# Editing an antibody against a Mor transcription activator domain-containing protein

The target is a Mor transcription activator domain-containing protein from Bacillota.

Target sequence: MNYINATKVLPKELINEIQQYITGDYLYIPVKNKRQPWGAKTGSKSLLMKRNQQIYTAFLAGTSIKKLAKQFFLSESSIRKILTSFEN

Starting antibody Fv, numbered sequentially along each chain: VH: EVQLVESGGGVVQPGGSLRLSCVASGFSISGYGMNWVRQAPGKGLEWVAFVRQDGSRKYYAESVRGRFTISRDDSKNTVFLQMDSLRPEDTAIYYCAKLEVEQVGLLFLLALVHWGQGTLVTVSS VL: QSALTQPASVSGSPGQSITISCTGTSSDLGRYSIVSWYRQHPGEAPKAIIFDVSYRPSGISNRFSGSKFGNTASLTISGLQAEDEADYYCAALTSRARYLFGGGTKVTVL

Predicted complex (target, then binder):
């Protein structure tokens, strides 16, 4: 197994997006798998906190709870719990 | 051209009330969350209030909770800030600002992009 | 009071780079808080220059860049010009439905 410098293979814009989540570290990118939801394999509490902030940001922009549930593969009940945690 | 124009500022005694208006042109506010941000003379920015695009959520800074009320009338393309029980520390320029959220890749990015020129509120005895 | 701490002033000579820090708590600017930067010239309304840590909207010079490490976000202005003389504010969307501004940093071009 070999490590590849992201600057050798990825566009700068994509590197900038990735750097919102992880910087100066190693990242495993799994083979294509339609059943691997974002964040599921890593299970990191840090990634879940970032996801929840993204859900809240989209909600402030006017995205409905129903659409958020679809976009993030969560129940509407789970979306409501997440939003309530930011409103407290 | 996107514009936000605040009005309704003035001089008022402590305990008094004022109602600020923010009229938008060049876009419809019906699609966007709207904010009030204030700046006391010689001081920094302080977020005051937010109303979601459908009115389903209103949030306030703790310093104004219970005294200020944000509202919107999308048919008039206008946002309001009702300010009651005014205090000298409420003296500031009040800006109306449009919430912008962009999606870049997997990220939702948030900032207050379009601002009005502000309206001055002075609370003094 | 603001929970986001910025230096009161930063100065630099034309052509140099300067960096403005913005430090908060883990609940305000922890690894996952959204951070924006605003520039305000005297007598004008603020203008957004950086979305969410590092994204620069179209129309903003590539001399402006943002970053974040831990509880500290940073704005870097490279190739400093006279027009960069202004007040700069960080802001964050916090976990308590609050949008918090930093205290502001006055940038002086020497």
């Amino acid at each position: 197994m070999n490590y590849i410098n992201a600057t050798k293979v990825l566009p700068k814009e994509l590197i900038n997006e990735i750097q919102q989540y992880i910087t100066g570290d190693y990242l495993y990118i799994p083979v294509k798998n339609k059943r691997q939801p974002w964040g599921a394999k890593t299970g990191s509490k840090s990634l879940l906190m970032k996801r929840n902030q993204q859900i809240y940001t989209a909600f402030l922009a006017g995205t409905s709870i129903k659409k958020l549930a679809k976009q993030f593969f969560l129940s509407e009940s789970s979306i409501r719990k997440i939003l309530t945690s930011f409103e407290n | 051209e996107v514009q936000l124009v605040e009005s309704g500022g003035g001089v008022v005694q402590p305990g008094g009330s004022l109602r600020l208006s923010c009229v938008a042109s060049g876009f419809s506010i019906s699609g966007y969350g709207m904010n009030w941000v204030r700046q006391a003379p010689g001081k920094g920015l302080e977020w005051v209030a937010f109303v979601r695009q459908d009115g389903s959520r209103k949030y306030y800074a703790e310093s104004v909770r219970g005294r200020f009320t944000i509202s919107r009338d999308d048919s008039k393309n206008t946002v309001f800030l009702q300010m009651d029980s005014l205090r000298p520390e409420d003296t500031a320029i009040y800006y109306c600002a449009k919430l912008e959220v962009e999606q870049v890749g997997l990220l939702f990015l948030l900032a207050l992009v379009h601002w009005g020129q502000g309206t001055l509120v002075t609370v003094s005895s | 009071q603001s929970a986001l701490t910025q230096p009161a002033s930063v100065s630099g000579s034309p052509g140099q780079s300067i960096t403005i820090s913005c430090t908060g708590t883990s609940s305000d600017l922890g690894r996952y808080s959204i951070v924006s930067w605003y520039r305000q010239h005297p007598g004008e309304a603020p203008k957004a220059i950086i979305f969410d840590v590092s994204y620069r909207p179209s129309g903003i010079s590539n001399r402006f860049s943002g970053s974040k490490f831990g509880n500290t976000a940073s704005l870097t202005i490279s190739g400093l010009q006279a027009e960069d003389e202004a007040d700069y504010y960080c802001a964050a969307l916090t976990s308590r439905a609050r949008y918090l501004f930093g205290g502001g940093t006055k940038v002086t071009v020497l």

All structures and binding outcomes here are computed predictions, and none has been measured.

## Candidate 1

True or false: with light-chain T to A at position 94 and A to S at position 97, the antibody is predicted to bind less tightly than the starting design? False; it is predicted to bind far more tightly and becomes the running best.

Light-chain position 94 gives up a faint contact with target F86. Position 97 stops resting against target Y56 but keeps its backbone hydrogen bond to F86, and light-chain R96 adds another. Light-chain S33 loses its bond to target Q53. Better backbone pairing may explain the gain, though neither edit can be credited alone.

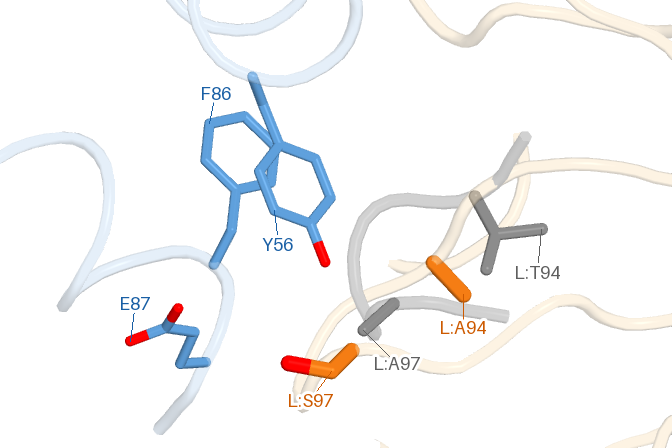
Light-chain T to A at position 94 and A to S at position 97 near target Y56, F86 and E87, with old side chains gray, new ones orange and target residues blue. Throughout, dashed lines are the polar contacts of just the one model drawn; the text goes by what most predictions agree on, which may be fewer bonds.

## Candidate 2

With heavy-chain R to N at position 57 and light-chain L to R at position 93, does the modelled antibody become less sticky? Yes, far less sticky than the running best, so both edits are dropped.

Heavy-chain R57 forms a salt bridge with target E87, and light-chain L93 lies against target Y56 and L60. The candidate cannot be placed reliably, so its contacts are unknown. Removing a charge pair and putting a charge into a hydrophobic patch could both be costly.

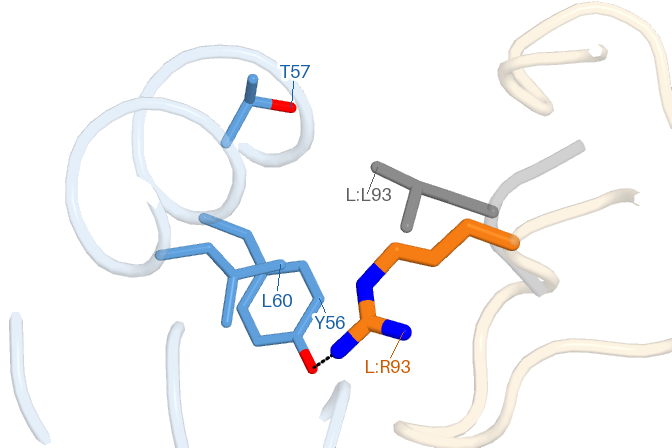
Light-chain L to R at position 93, with target Y56, T57 and L60.

## Candidate 3

Is predicted binding lower or higher after light-chain S to A at position 95? Neither; it is essentially the same, and the running best keeps serine.

Both residues only graze target F86, which suggests that the serine hydroxyl contributes little.

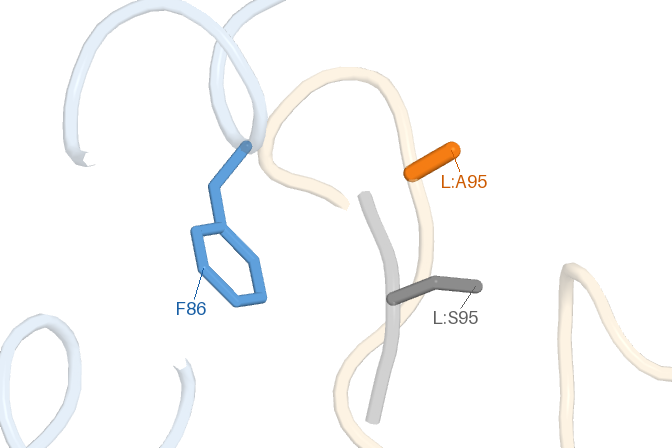
Light-chain S to A at position 95, beside target F86.

## Candidate 4

Do heavy-chain R to K at position 52, light-chain Y to F at position 32 and light-chain R to S at position 96 leave predicted binding unchanged? No, it falls sharply, and none is kept.

In the running best, heavy-chain R52 hydrogen-bonds to the target backbone at F59, G62 and T63. Light-chain Y32 bonds to target S46, and light-chain R96 pairs its backbone with target F86. No dependable pose emerges for the candidate. Lysine keeps arginine's charge but lacks its broad array of hydrogen-bond donors, one possible cause among several.

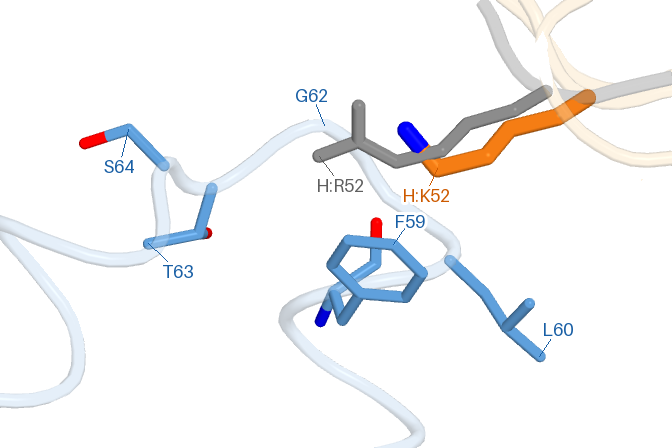
Heavy-chain R to K at position 52, with target F59, G62 and T63.

## Candidate 5

What does heavy-chain L to G at position 106 do to predicted binding strength? It increases it, making this the running best.

Both residues merely brush target Q54, so their own contacts do not explain the gain. Elsewhere, heavy-chain F108 settles against target Q54, and light-chain S97 gains a hydrogen bond to the backbone of target E87. Glycine's flexibility may let the CDR-H3 loop sit more comfortably.

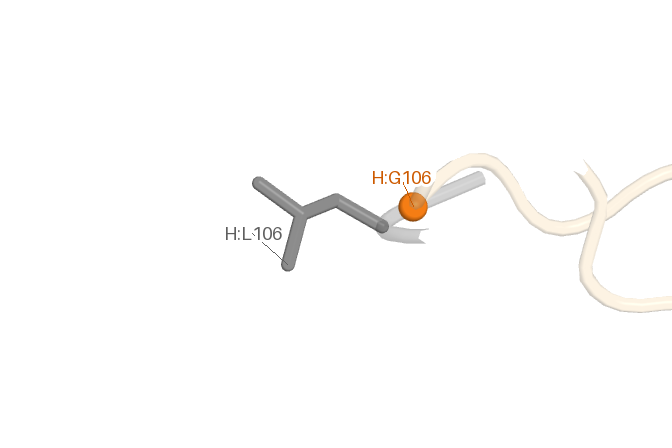
Heavy-chain L to G at position 106, with no target residue near enough to draw.

## Candidate 6

True or false: light-chain Y to F at position 32 and S to A at position 97 loosen predicted binding? True, by a wide margin, so the running best stands.

Without its hydroxyl, light-chain position 32 still meets target S46 and K50 but loses M49. Light-chain position 97 trades its bonds to the backbone of target F86 and E87 for a bond to Y56 and contact with L60. Losing the backbone pairing may matter, but the edits are not separated.

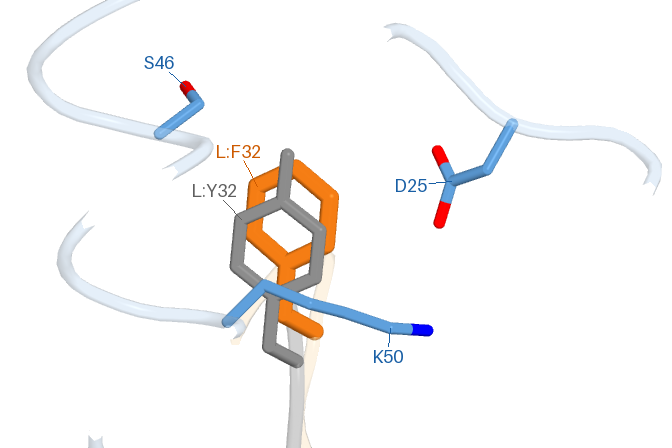
Light-chain Y to F at position 32 near target D25, S46 and K50, with the old binder overlaid on the new pose.

## Candidate 7

Does the modelled antibody become less sticky with heavy-chain Q to D at position 53, heavy-chain L to T at position 109 and light-chain Y to P at position 32? Yes, much less, and the edits are discarded.

The antibody adopts a different pose. Where heavy-chain Q53 meets only target G62, aspartate also bonds to S64 and forms a salt bridge with K67. Heavy-chain position 109 stays marginal, while light-chain P32 loses the tyrosine's contacts with target S46, M49 and K50. Attractive new bonds in one place do not guarantee a better interface overall.

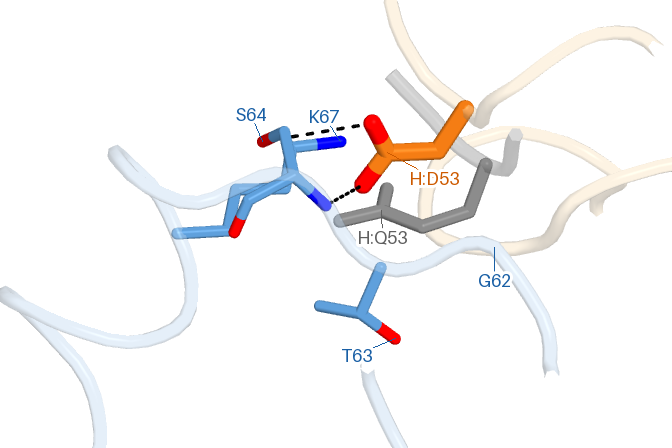
Heavy-chain Q to D at position 53 near target G62, S64 and K67, with the old binder overlaid on the new pose.

## Candidate 8

Is predicted binding lower or higher after heavy-chain S to A at position 56, light-chain I to N at position 34 and light-chain L to I at position 93? Far lower, so nothing carries forward.

Before the edits, heavy-chain S56 skims target F59, light-chain I34 rests on target Q53, and light-chain L93 covers target Y56 and L60. The new placement is too uncertain to explain the loss. Isoleucine branches closer to the backbone than leucine and might fit position 93 poorly.

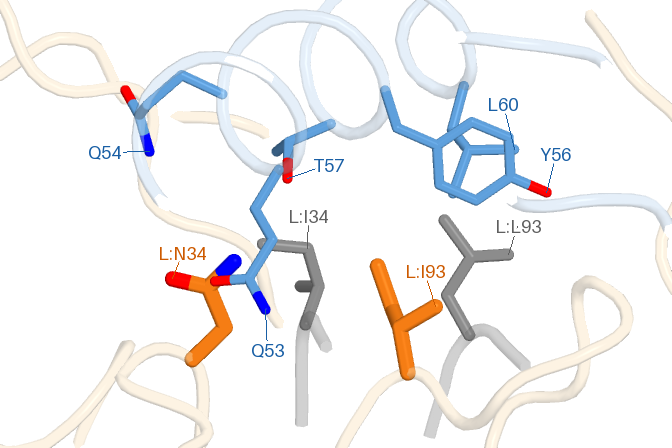
Light-chain L to I at position 93 and I to N at position 34, with target Q53, Y56 and L60.

## Candidate 9

Do heavy-chain R to F at position 52 and light-chain S to H at position 97 leave predicted binding unchanged? No, it drops steeply, and the running best stays.

Heavy-chain F52 touches target F59 and L60, but its ring cannot replace arginine's hydrogen bonds to the target backbone. Light-chain H97 keeps the pairing with target F86 and bonds to Y56 instead of E87. The pose shifts too. As with lysine at heavy-chain position 52, losing arginine's donors is a plausible but unisolated cause.

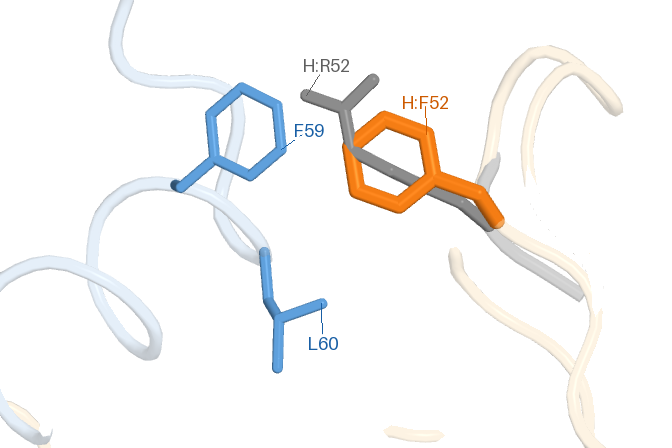
Heavy-chain R to F at position 52 near target F59 and L60, with the old binder overlaid on the new pose.

## Candidate 10

How do heavy-chain Q to L at position 53, Y to W at position 59 and L to F at position 99 affect predicted binding strength? It decreases greatly, and all are set aside.

Heavy-chain L53 and W59 keep their neighbours but lose hydrogen bonds to target G62 and E87, respectively. Heavy-chain F99 loses leucine's contact with target L60, and heavy-chain F108 stops resting on target Q54. Greasier or larger side chains seem, together, a poor substitute for well-placed polar groups and a close fit.

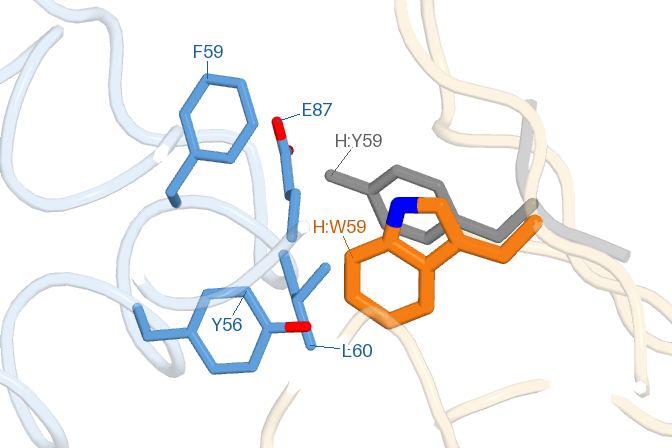
Heavy-chain Y to W at position 59, with target Y56, L60 and E87.

## Candidate 11

True or false: heavy-chain F to G at position 108, light-chain R to Q at position 31 and light-chain S to N at position 97 weaken predicted binding? True, and severely, so none is retained.

Heavy-chain F108 spreads over target Q54, T57 and A58, whereas glycine hardly reaches T57. Light-chain position 31 loses only a glancing contact, and light-chain N97 preserves serine's bonds while adding one to target Y56. The missing ring is therefore the likeliest cause, though it is not tested alone.

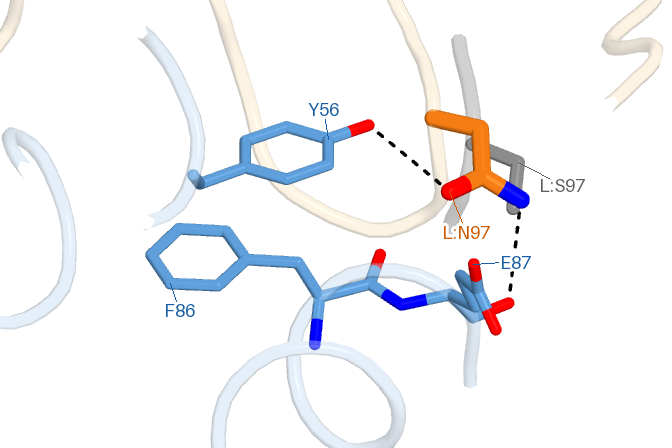
Light-chain S to N at position 97, with target Y56, F86 and E87.

## Candidate 12

With heavy-chain G to L at position 106, light-chain L to I at position 93 and light-chain S to G at position 97, is the antibody expected to be less sticky? Yes, far less, and the running best holds.

The pose shifts. Light-chain I93 touches target T57 in place of L60, and light-chain G97 loses the bonds to target F86 and E87. Heavy-chain position 106 remains peripheral, but heavy-chain F108 lets go of target Q54. Undoing the earlier glycine edit probably contributes to the loss.

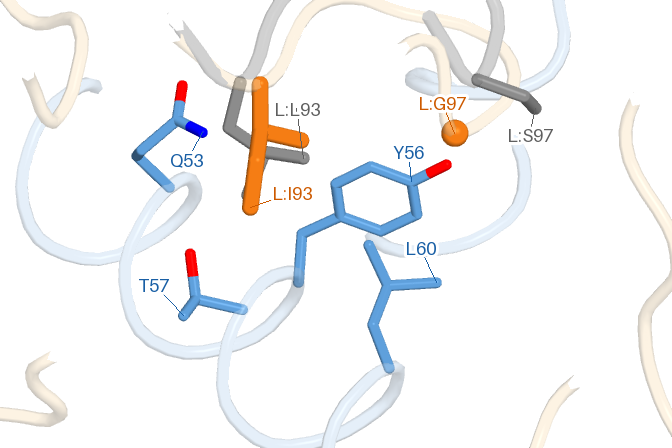
Light-chain L to I at position 93 and S to G at position 97 near target Y56, T57 and L60, with the old binder overlaid on the new pose.

## Candidate 13

Is computed binding lower or higher after light-chain I to T at position 34? Neither; it is about equal, and isoleucine stays.

The smaller threonine only skims target Q53, on which isoleucine rests. Some contacts elsewhere disappear, including the bond from light-chain S97 to target E87, so these appear individually dispensable here.

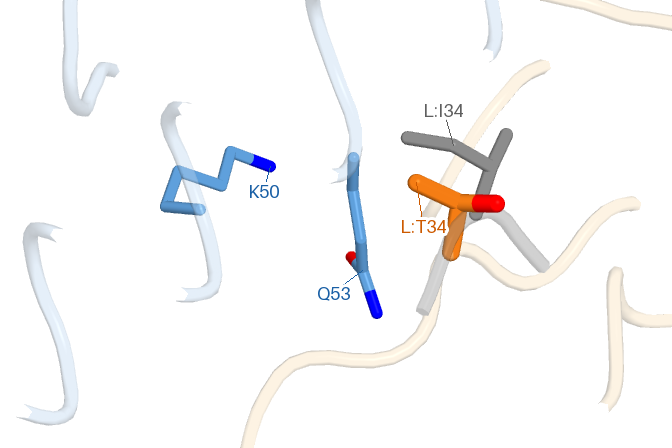
Light-chain I to T at position 34 near target K50 and Q53, with the old binder overlaid on the new pose.

## Candidate 14

Do heavy-chain R to I at position 57 and G to N at position 106 leave predicted binding unchanged? No, it goes down a long way, and both are rejected.

Heavy-chain I57 still touches target F59 but cannot form arginine's salt bridge with E87. Heavy-chain N106 grazes target Q54 just as glycine does, though it allows less backbone freedom. Either change could outweigh the new bonds from light-chain S97 to target Y56 and F86.

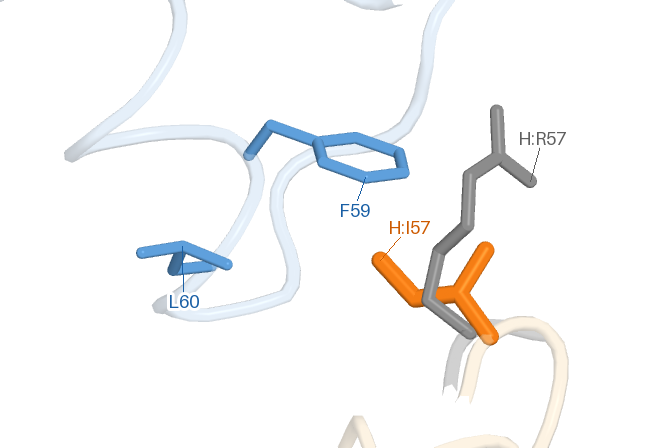
Heavy-chain R to I at position 57 near target F59 and L60, with the old binder overlaid on the new pose.

## Candidate 15

What effect does light-chain R to N at position 31 have on predicted binding strength? Essentially none, so the running best is unchanged.

Arginine only brushes target S46, and asparagine makes no lasting contact. The positive charge seems unnecessary at this edge of the interface.

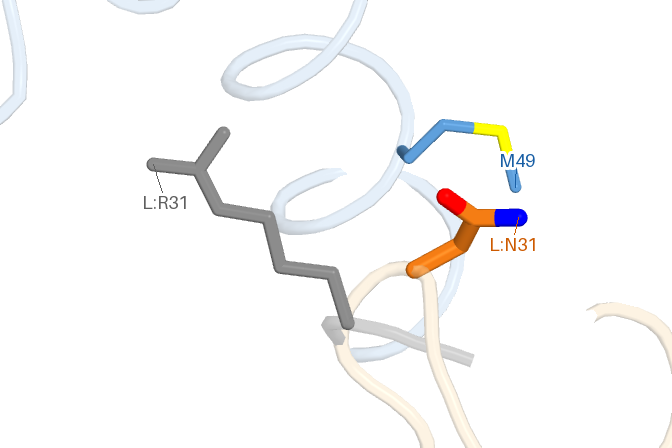
Light-chain R to N at position 31 near target M49, with the old binder overlaid on the new pose.

## Candidate 16

True or false: light-chain S to N at position 33 gives looser predicted binding than the running best? True, much looser, and this candidate is dropped.

Serine scarcely reaches target Q53, while asparagine bonds to it through its backbone. However, the pose shifts: light-chain Y32 moves from target S46 and K50 to Q53 and F86, and heavy-chain F108 no longer lies against target Q54. The rearrangement apparently costs more than the new bond supplies.

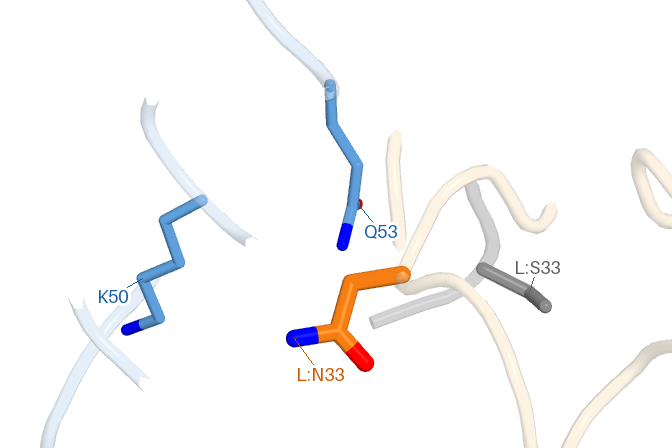
Light-chain S to N at position 33 near target K50 and Q53, with the old binder overlaid on the new pose.

## Candidate 17

Does the modelled antibody become less sticky with heavy-chain F to K at position 50, L to Q at position 107 and L to A at position 110? Yes, very much so, and the edits go no further.

The original side chains lie against target L60, Q54 and T57, respectively. With no trustworthy pose, the new contacts cannot be read. Making these hydrophobic residues charged, polar or smaller probably erodes the surface that cradles the target helix.

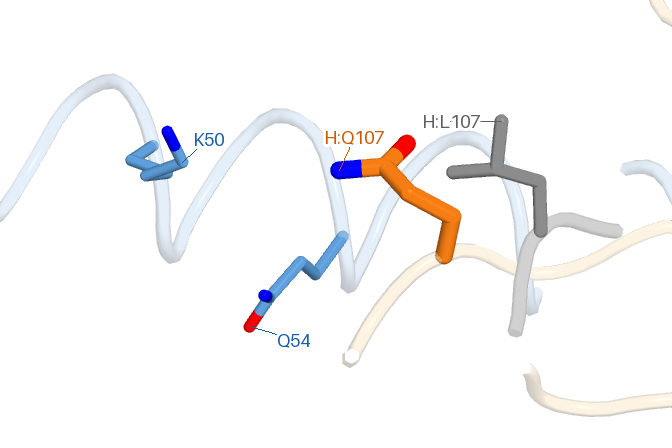
Heavy-chain L to Q at position 107, with target K50 and Q54.

## Candidate 18

Is predicted binding lower or higher after light-chain R to N at position 31, S to N at position 33 and I to N at position 34? Higher, and this becomes the running best.

The pose shifts. Light-chain positions 31 and 33, previously marginal, now rest on target M49 and K50, respectively. Light-chain N34 replaces isoleucine's packing against target Q53 with a backbone hydrogen bond. Light-chain Y32 moves much as in candidate 16, but here heavy-chain F108 stays on target Q54 and also reaches F72.

Alone, the position 31 edit is neutral and the position 33 edit is strongly unfavorable, so the effects seem to depend on one another. Asparagine at position 34 is never tested by itself.

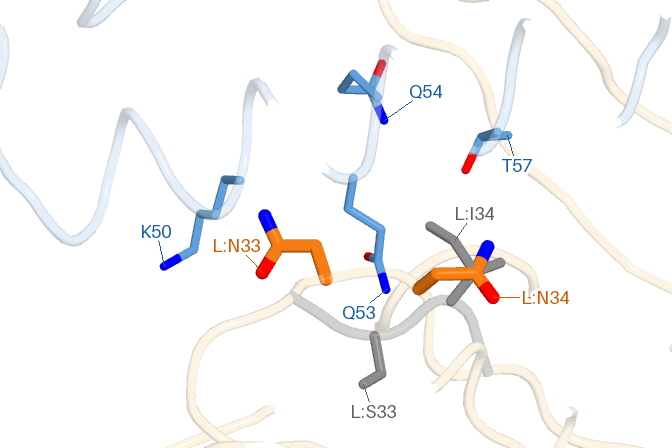
Light-chain I to N at position 34 and S to N at position 33, with target K50, Q53, Q54 and T57.

## What the predictions favor

Candidate 18 is the overall best, with a confidently modelled interface and far better predicted binding than the start. It carries the edits of candidates 1, 5 and 18: heavy-chain G106 and light-chain N31, N33, N34, A94 and S97.

Final sequence: VH: EVQLVESGGGVVQPGGSLRLSCVASGFSISGYGMNWVRQAPGKGLEWVAFVRQDGSRKYYAESVRGRFTISRDDSKNTVFLQMDSLRPEDTAIYYCAKLEVEQVGGLFLLALVHWGQGTLVTVSS VL: QSALTQPASVSGSPGQSITISCTGTSSDLGNYNNVSWYRQHPGEAPKAIIFDVSYRPSGISNRFSGSKFGNTASLTISGLQAEDEADYYCAALASRSRYLFGGGTKVTVL

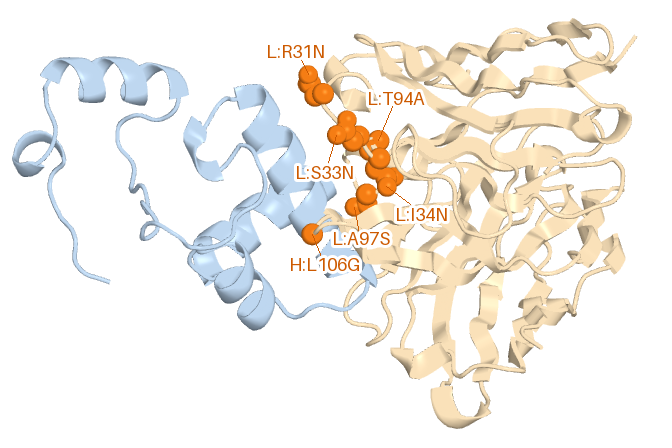
The whole final complex, with the target pale blue, the binder pale orange and side chains that differ from the start as orange spheres.

The predictions favor a well-fitted hydrophobic surface along the target helix bearing Y56, T57 and L60. Heavy-chain F50 and L99 and light-chain L93 surround target L60, while heavy-chain V101, F108 and L110 cover target T57.

Around that patch, they favor specific polar partners: heavy-chain R52 and Q53 for the target backbone near G62, and heavy-chain R57 and Y59 for target E87. Light-chain R96 and S97 pair their backbones with target F86. Support for these positions comes from contacts and combined edits, so their individual importance remains an inference.

Loop shape also appears to count, with glycine favored at heavy-chain position 106 and asparagines favored as a set at light-chain positions 31, 33 and 34. Light-chain position 95 accepts serine or alanine. The predictions argue against charging or shrinking the hydrophobic patch, replacing its polar neighbours with greasy residues, and introducing light-chain N33 alone.